Biochemist: How does a binder grip exposed β-strands where greasy side chains lie among charged ones, which are costly to take out of water? The target is a plasmid pRiA4b Orf3-like domain-containing protein, and the binder is a nanobody, numbered sequentially.

Target: MKKGYKLIYQFKIMLLDITPLIWRRIQVPDIYTFWDLHVAIQDAMGWSDYHLHEFQVVDPKSDELVYIGLPIEDDFKEVLDSRKLRISDYLSIHNRKASYLYDFGDNWIHDILLEEVLGRDLSVKYPRCIAGERACPPEDVGGVMGYRDLVEAMKNKKHPDREDLIDWLGREYDPESFDRMQIHFDDPDERLKNTY

Starting nanobody: DVQLVESGGGLVQPGGSLRLSCAASGFTDSIRNMGWFRQAPGKEREFIGAILIWLEHTYYAVSEKGRFTISRDNSKNTLYLQMNSLRPEDTAVYYCAAKGRGYWDPRNPDGYYWGQGTLVTVSS

Computed backbone of the complex, before any changes:
Amino acid sequence: MKKGYKLIYQFKIMLLDITPLIWRRIQVPDIYTFWDLHVAIQDAMGWSDYHLHEFQVVDPKSDELVYIGLPIEDDFKEVLDSRKLRISDYLSIHNRKASYLYDFGDNWIHDILLEEVLGRDLSVKYPRCIAGERACPPEDVGGVMGYRDLVEAMKNKKHPDREDLIDWLGREYDPESFDRMQIHFDDPDERLKNTY
Amino acid sequence: DVQLVESGGGLVQPGGSLRLSCAASGFTDSIRNMGWFRQAPGKEREFIGAILIWLEHTYYAVSEKGRFTISRDNSKNTLYLQMNSLRPEDTAVYYCAAKGRGYWDPRNPDGYYWGQGTLVTVSS
């Protein structure tokens, strides 16, 4: 876990193309890299980090759009390394917005809003999730379309795919379920070791 | 259905100016980015620039250096391209595009909605 920080970034993370909105509000140390933020988003949403990620953000110094993720060889666009860039170098009260893509196949797009920069509360462990609504779509469900099929199958007990989807998922899916107390945050440095 | 209709093309003299419009209808909340492309006869389609609505940012191709300005009228769902100091090499069909799902990548046309195009001819 990160130490030696005095400021907290509070983010609202909003998953696009699903209504009602699936969202989380998280608080992270300002010294986080974009890799560290990616790990916190994954844990707050409930995904398993099986796929690539990428942020889009405007660089406040150059006024250019930059892509921040995990660089791969022969990529047609330049992708800056999320493990090396601090969120505070790009995001501030004067540049509050980013986009976050998880899984280039399922295409989970998020709007990211830096809501506040706060002083650290020494009685609190960071990162933490302080609010949210609704359940994260299951990993590999097939994007927004697969999610909609899942939700329809959960609503209709006679749906022809319902039992196969429950077997695949290993449980019934409740799209309204959210309990911030069940969210646990990994150490992003340890996850990095295990990913690479 | 999202529909995009370009207008404002025509004949203009070198050094002149022209303003293109793209009227959009049928938008859902998932349409987050709109942009302009052009295609000269016998050439590949070329990206000009886009508005990234969430990021509140207008993004231009590296080759575009201040002659073209993209803007949007949110109340009318209309995208504009202001073209100044026009040159004969700007002669092309100009297309409006919008991205449905995913985020904007002008080199990946999957999921784009396209207008029919409007012809701009720059000639004396």

Structural biologist: Every structure and shift in binding here is computed rather than measured. Each round is compared with the baseline, the best design so far.

Biochemist: How does L52F+W54I, in the binder's CDR2, alter recognition?

Structural biologist: Predicted recognition worsens sharply. In the baseline, L52 rests against target L65, while W54 lies across target M14, K97, D111 and L113 and hydrogen-bonds to the A98 backbone. The variant cannot be placed reliably, and neither change is isolated.

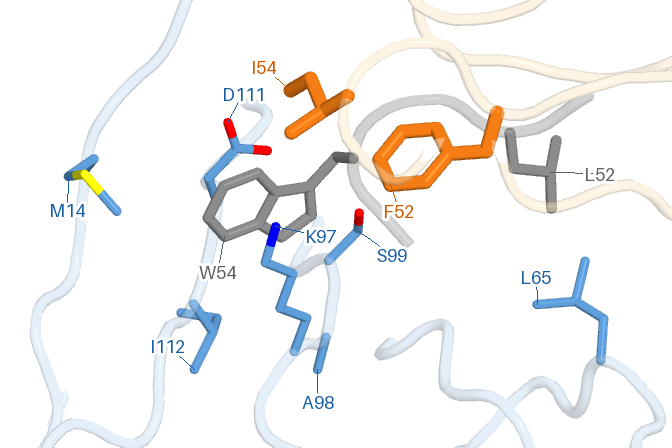
L52F+W54I overlaid on the earlier pose, with old side chains gray, new ones orange and target residues, including M14, L65 and K97, blue. In every panel, a dashed line is a polar contact in that particular model; only those that persist from model to model count as bonds in the text.

Biochemist: Is R32W+R107I worth making?

Structural biologist: Not for binding; little difference is expected. In CDR1, W32 gives up arginine's salt bridge to target D111. In CDR3, I107 still touches target K77 but loses F76. Those lost contacts seem dispensable.

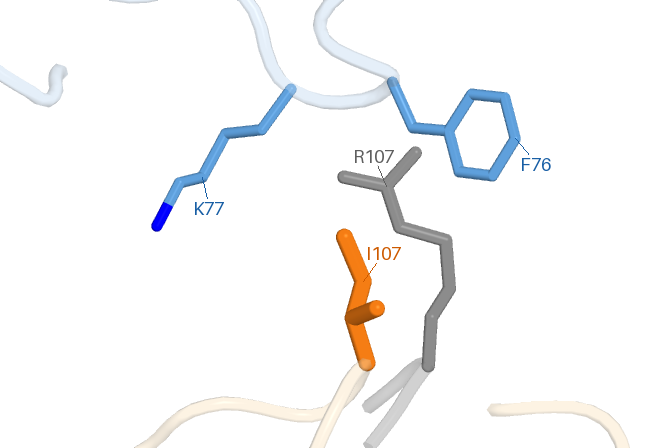
R107I beside target F76 and K77.

Biochemist: Would R107K bind any differently?

Structural biologist: Essentially no differently, by prediction. Lysine keeps the charge but loses arginine's contacts with target F76 and K77, again suggesting they contribute little.

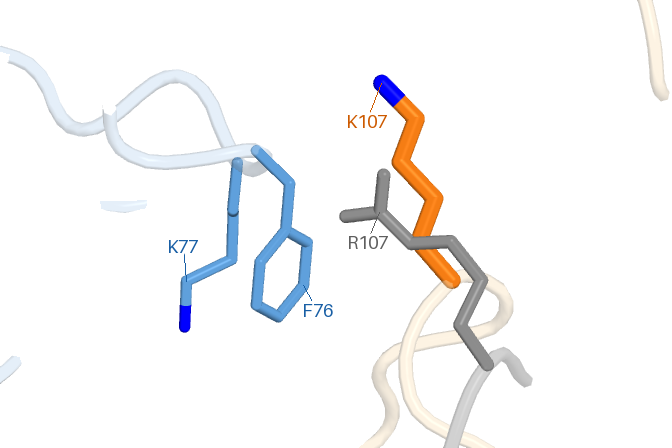
R107K beside target F76 and K77.

Biochemist: Does W54R gain or lose affinity?

Structural biologist: It loses a great deal of predicted affinity, and no dependable pose emerges. Arginine presumably cannot replace the broad indole ring lying between target M14 and K97.

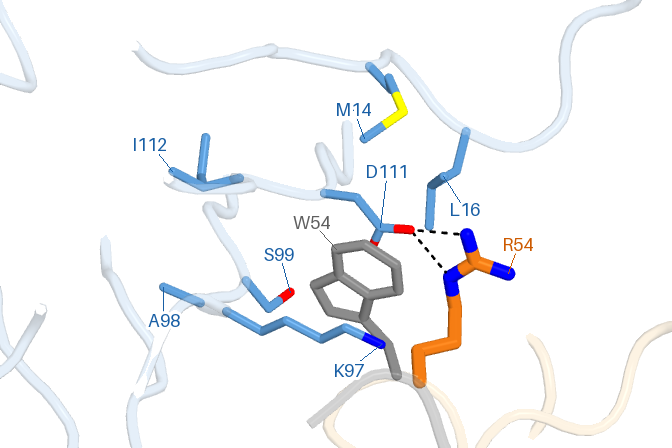
W54R near target M14, K97 and D111.

Biochemist: Is W54K+Y103L better, worse or equivalent?

Structural biologist: A far worse binder in the model, with its placement uncertain. Besides the tryptophan, it removes a CDR3 tyrosine that hydrogen-bonds to target E54 and touches Q56, Y67, L101 and I109. Losing W54 could suffice, so the tyrosine's share is unclear.

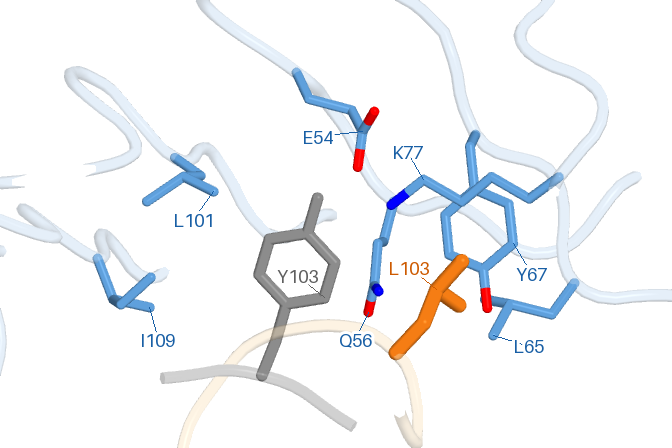
Y103L overlaid on the earlier pose, near target E54, Y67 and L101.

Biochemist: Would S30T be a step backward?

Structural biologist: More like standing still, computationally. Neither serine nor threonine at this CDR1 position makes lasting contact with the target.

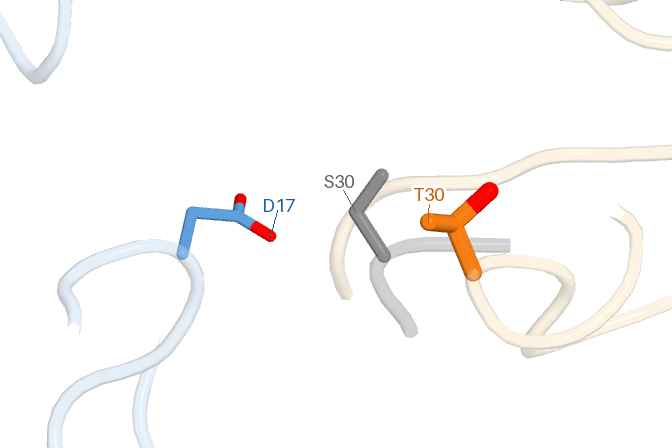
S30T with target D17.

Biochemist: What does H57Y+P106L do to recognition?

Structural biologist: Predicted recognition improves, making this the baseline. In CDR2, histidine touches target V58 and D63; the longer tyrosine lies along V58, E64 and L65, hydrogen-bonding to E64 and the L65 backbone. Binder position 106 stays out of contact, but nearby W104 now meets target F55 and takes over Y103's hydrogen bond to target E54. Either change could be responsible.

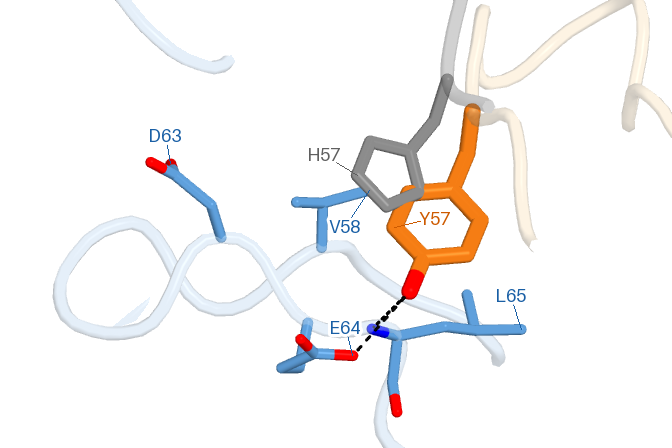
H57Y among target V58, D63, E64 and L65.

Biochemist: Is R32L+Y57Q worthwhile?

Structural biologist: Probably not; binding is predicted to fall. L32 loses arginine's contacts with target L16 and D111, while Q57 keeps target V58 and bonds to the D63 backbone but releases E64 and L65. Since R32 was replaceable earlier, I suspect the missing ring.

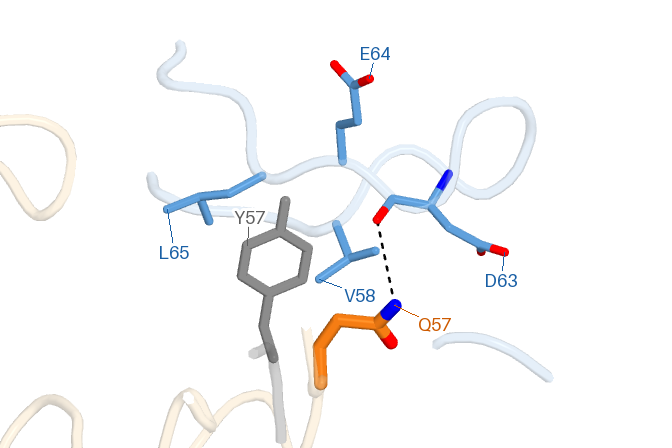
Y57Q among target V58, D63, E64 and L65.

Biochemist: Would G102S make any difference?

Structural biologist: Yes, modelled binding is stronger, and it is carried forward. This CDR3 glycine only grazes target D17, N107 and I109, whereas serine settles against I109. It may also restrain the loop.

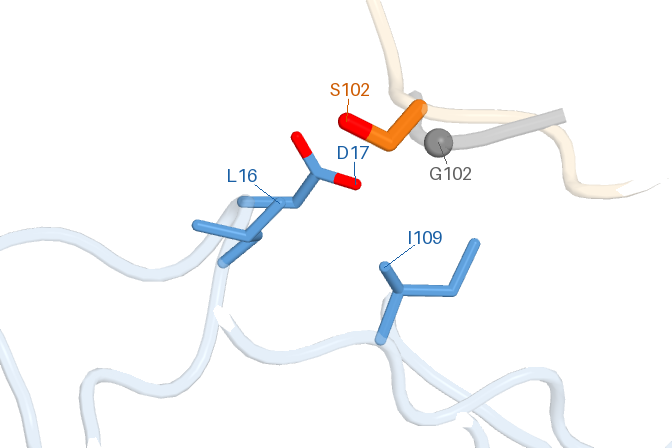
G102S near target L16, D17 and I109.

Biochemist: Does affinity rise or fall with Y57F+R101N?

Structural biologist: Neither; predicted affinity holds, and the baseline stays. F57 still covers target V58, E64 and L65 without tyrosine's hydrogen bonds, suggesting that the ring matters more than the hydroxyl. In CDR3, N101 retains arginine's contact with target D17 and adds L16.

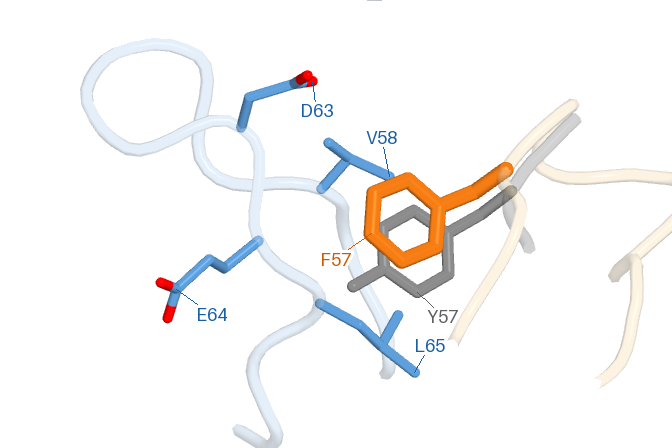
Y57F among target V58, D63, E64 and L65.

Biochemist: How would you rate W54I alone?

Structural biologist: A much worse binder, as modelled. Of tryptophan's target partners, only D111 remains, and the hydrogen bonds to the K97 and A98 backbone disappear. Hydrophobicity is apparently insufficient without the indole's reach and NH donor.

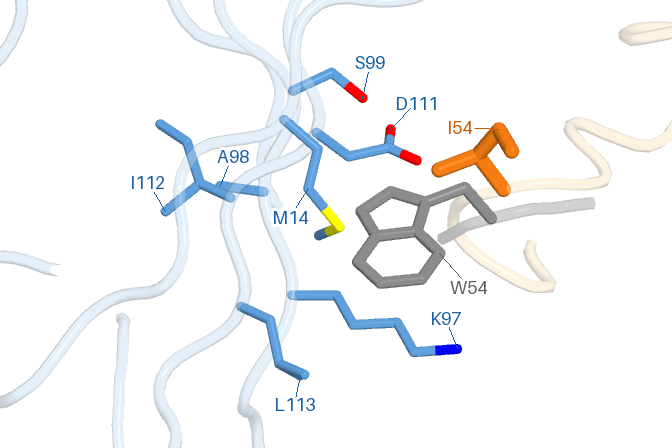
W54I near target M14, K97, A98 and D111.

Biochemist: Would N33L+R107E set the binder back?

Structural biologist: No, it is a predicted step forward and the new baseline. Neither L33 in CDR1 nor E107 holds a target contact, and the old arginine only brushes target F76. Elsewhere, W54 gains a hydrogen bond to the target's I112 backbone and Y103 one to target S99, while Y57 loses its bond to target E64. The contacts don't clearly explain the gain.

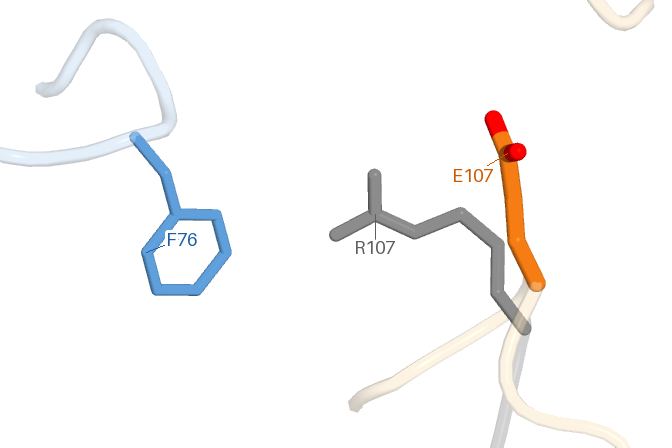
R107E beside target F76.

Biochemist: How does W54K+S102H affect recognition?

Structural biologist: Predicted recognition deteriorates badly, leaving no trustworthy pose. S102 now only skims target N107, whereas W54 is extensively engaged. Losing the indole is the likelier cause, though histidine may contribute.

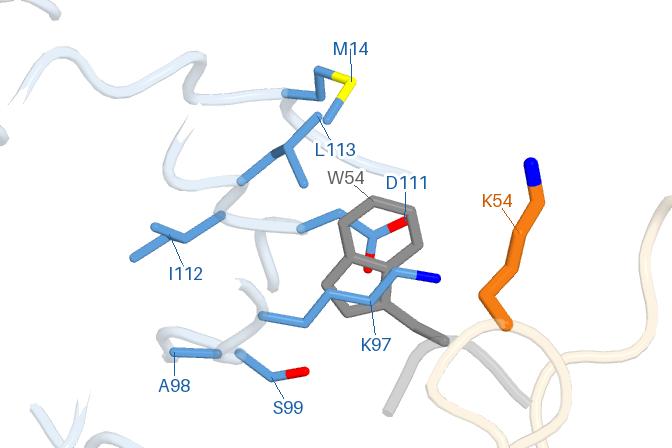
W54K overlaid on the earlier pose, near target M14, K97 and I112.

Biochemist: Is there a case for R32F+W104H?

Structural biologist: Probably not; a large drop in binding is predicted. W104 spreads over target E54, F55, Q56, Y67, S99, Y100, L101 and I109. Histidine hydrogen-bonds to target E54 and K77 but loses that broad coverage. F32 also forfeits arginine's contact with target L16.

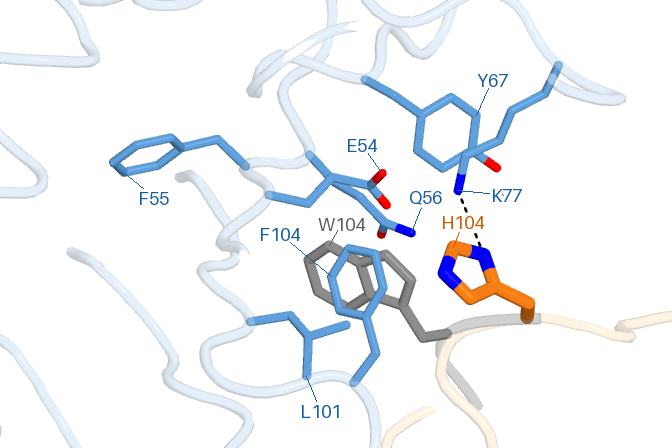
W104H near target E54, Y67 and K77.

Biochemist: Would L55Q+W104H bind differently from the baseline?

Structural biologist: Yes, far more weakly in the prediction. In CDR2, Q55 trades leucine's fit against target Q56, K97 and A98 for hydrogen bonds to Q56 and S99. H104 reaches only target E54, Y67 and K77. Both W104H variants suffer, which implicates the smaller ring without isolating it.

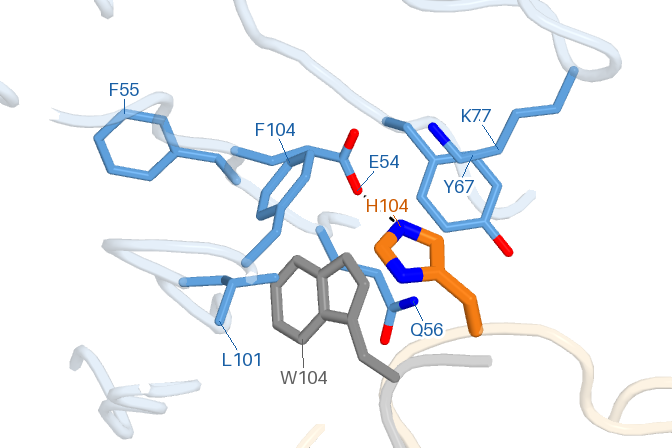
W104H near target E54, Q56 and Y67.

Biochemist: Does L52D gain affinity or lose it?

Structural biologist: Computed affinity falls steeply. Aspartate loses leucine's contact with target L65, the binder shifts, and W54 loses hydrogen bonds to the target backbone at K97 and I112. A carboxylate is probably costly to bury against a leucine.

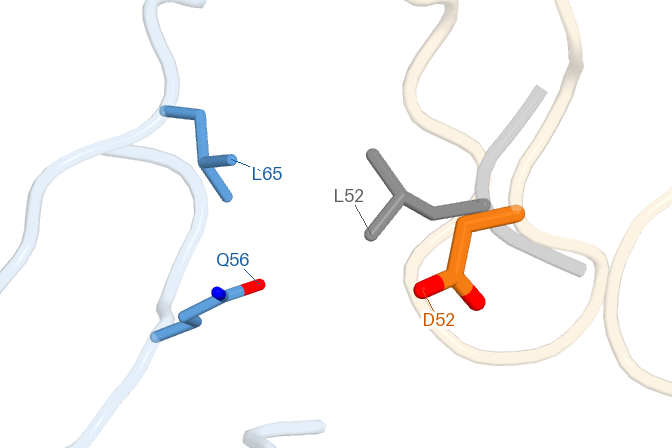
L52D beside target Q56 and L65.

Biochemist: What is your verdict on R101Y+W104Q?

Structural biologist: A worse binder, by prediction. Q104 scarcely reaches target F76, and the pose moves. Where R101 touches target V144, Y101 instead meets target Q56, L101 and I109. It occupies part of tryptophan's former patch, perhaps partly compensating.

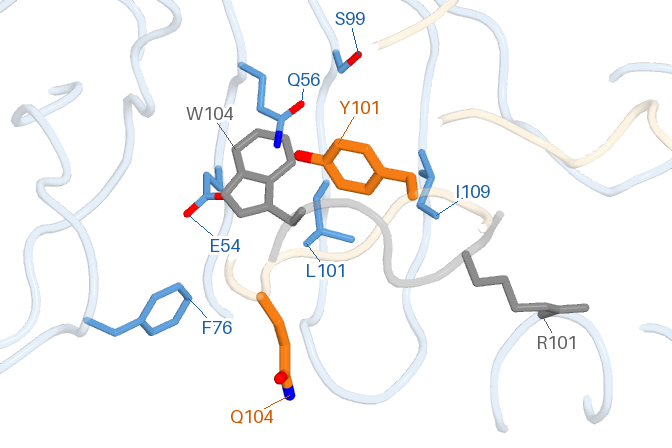
R101Y+W104Q near target Q56, F76, L101 and I109, with the old binder overlaid on the new pose.

Biochemist: Would L55N+R101Q be a step backward?

Structural biologist: Yes, predicted binding worsens. Q101 leaves behind arginine's like-charge neighbour, target R148, and hydrogen-bonds to target D17 and N107. But N55 loses leucine's close fit, and binder E56 loses its salt bridge to target K97. The CDR2 losses plausibly outweigh the new bonds.

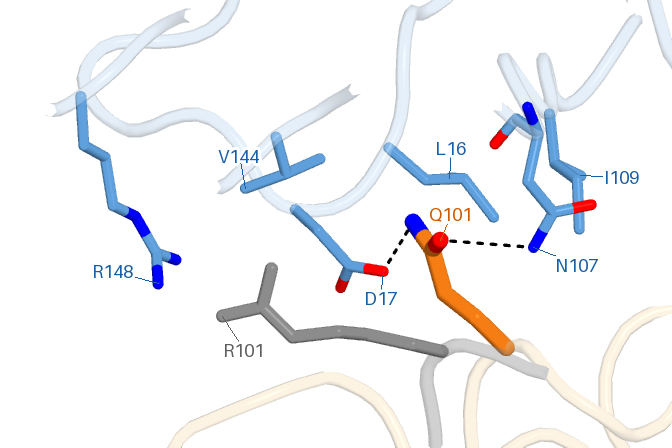
R101Q near target D17, N107 and R148.

Biochemist: Which design comes out best?

Structural biologist: The one carrying N33L+H57Y+G102S+P106L+R107E. It is predicted to bind far better than the start, with a confidently modelled interface.

Final nanobody: DVQLVESGGGLVQPGGSLRLSCAASGFTDSIRLMGWFRQAPGKEREFIGAILIWLEYTYYAVSEKGRFTISRDNSKNTLYLQMNSLRPEDTAVYYCAAKGRSYWDLENPDGYYWGQGTLVTVSS

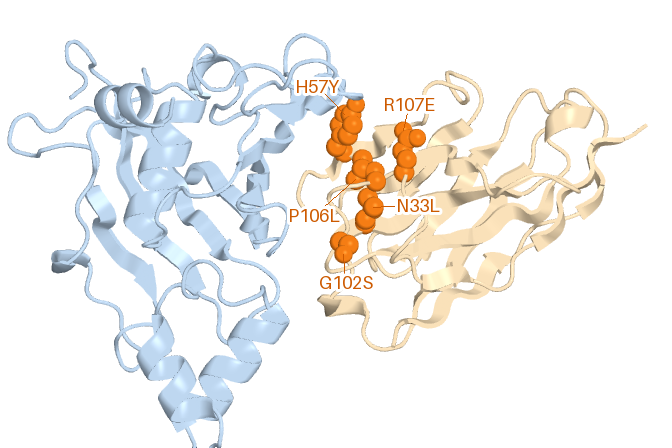
The final complex, with the target pale blue, the binder pale orange and side chains differing from the start as orange spheres.

Biochemist: So what does this target want from a binder?

Structural biologist: The predictions favor two tryptophans against its strands: binder W54 over target M14, K97 and L113, bonding to the backbone, and binder W104 over the patch around target E54, Y67 and L101. Around them, they favor leucines at binder positions 52 and 55, a six-membered aromatic ring at 57, and serine over glycine at 102. Binder positions 30, 32 and 107 appear tolerant. Avoid replacing either tryptophan, putting aspartate at 52, or making 55 polar: in these models, new hydrogen bonds don't seem to repay lost nonpolar contact.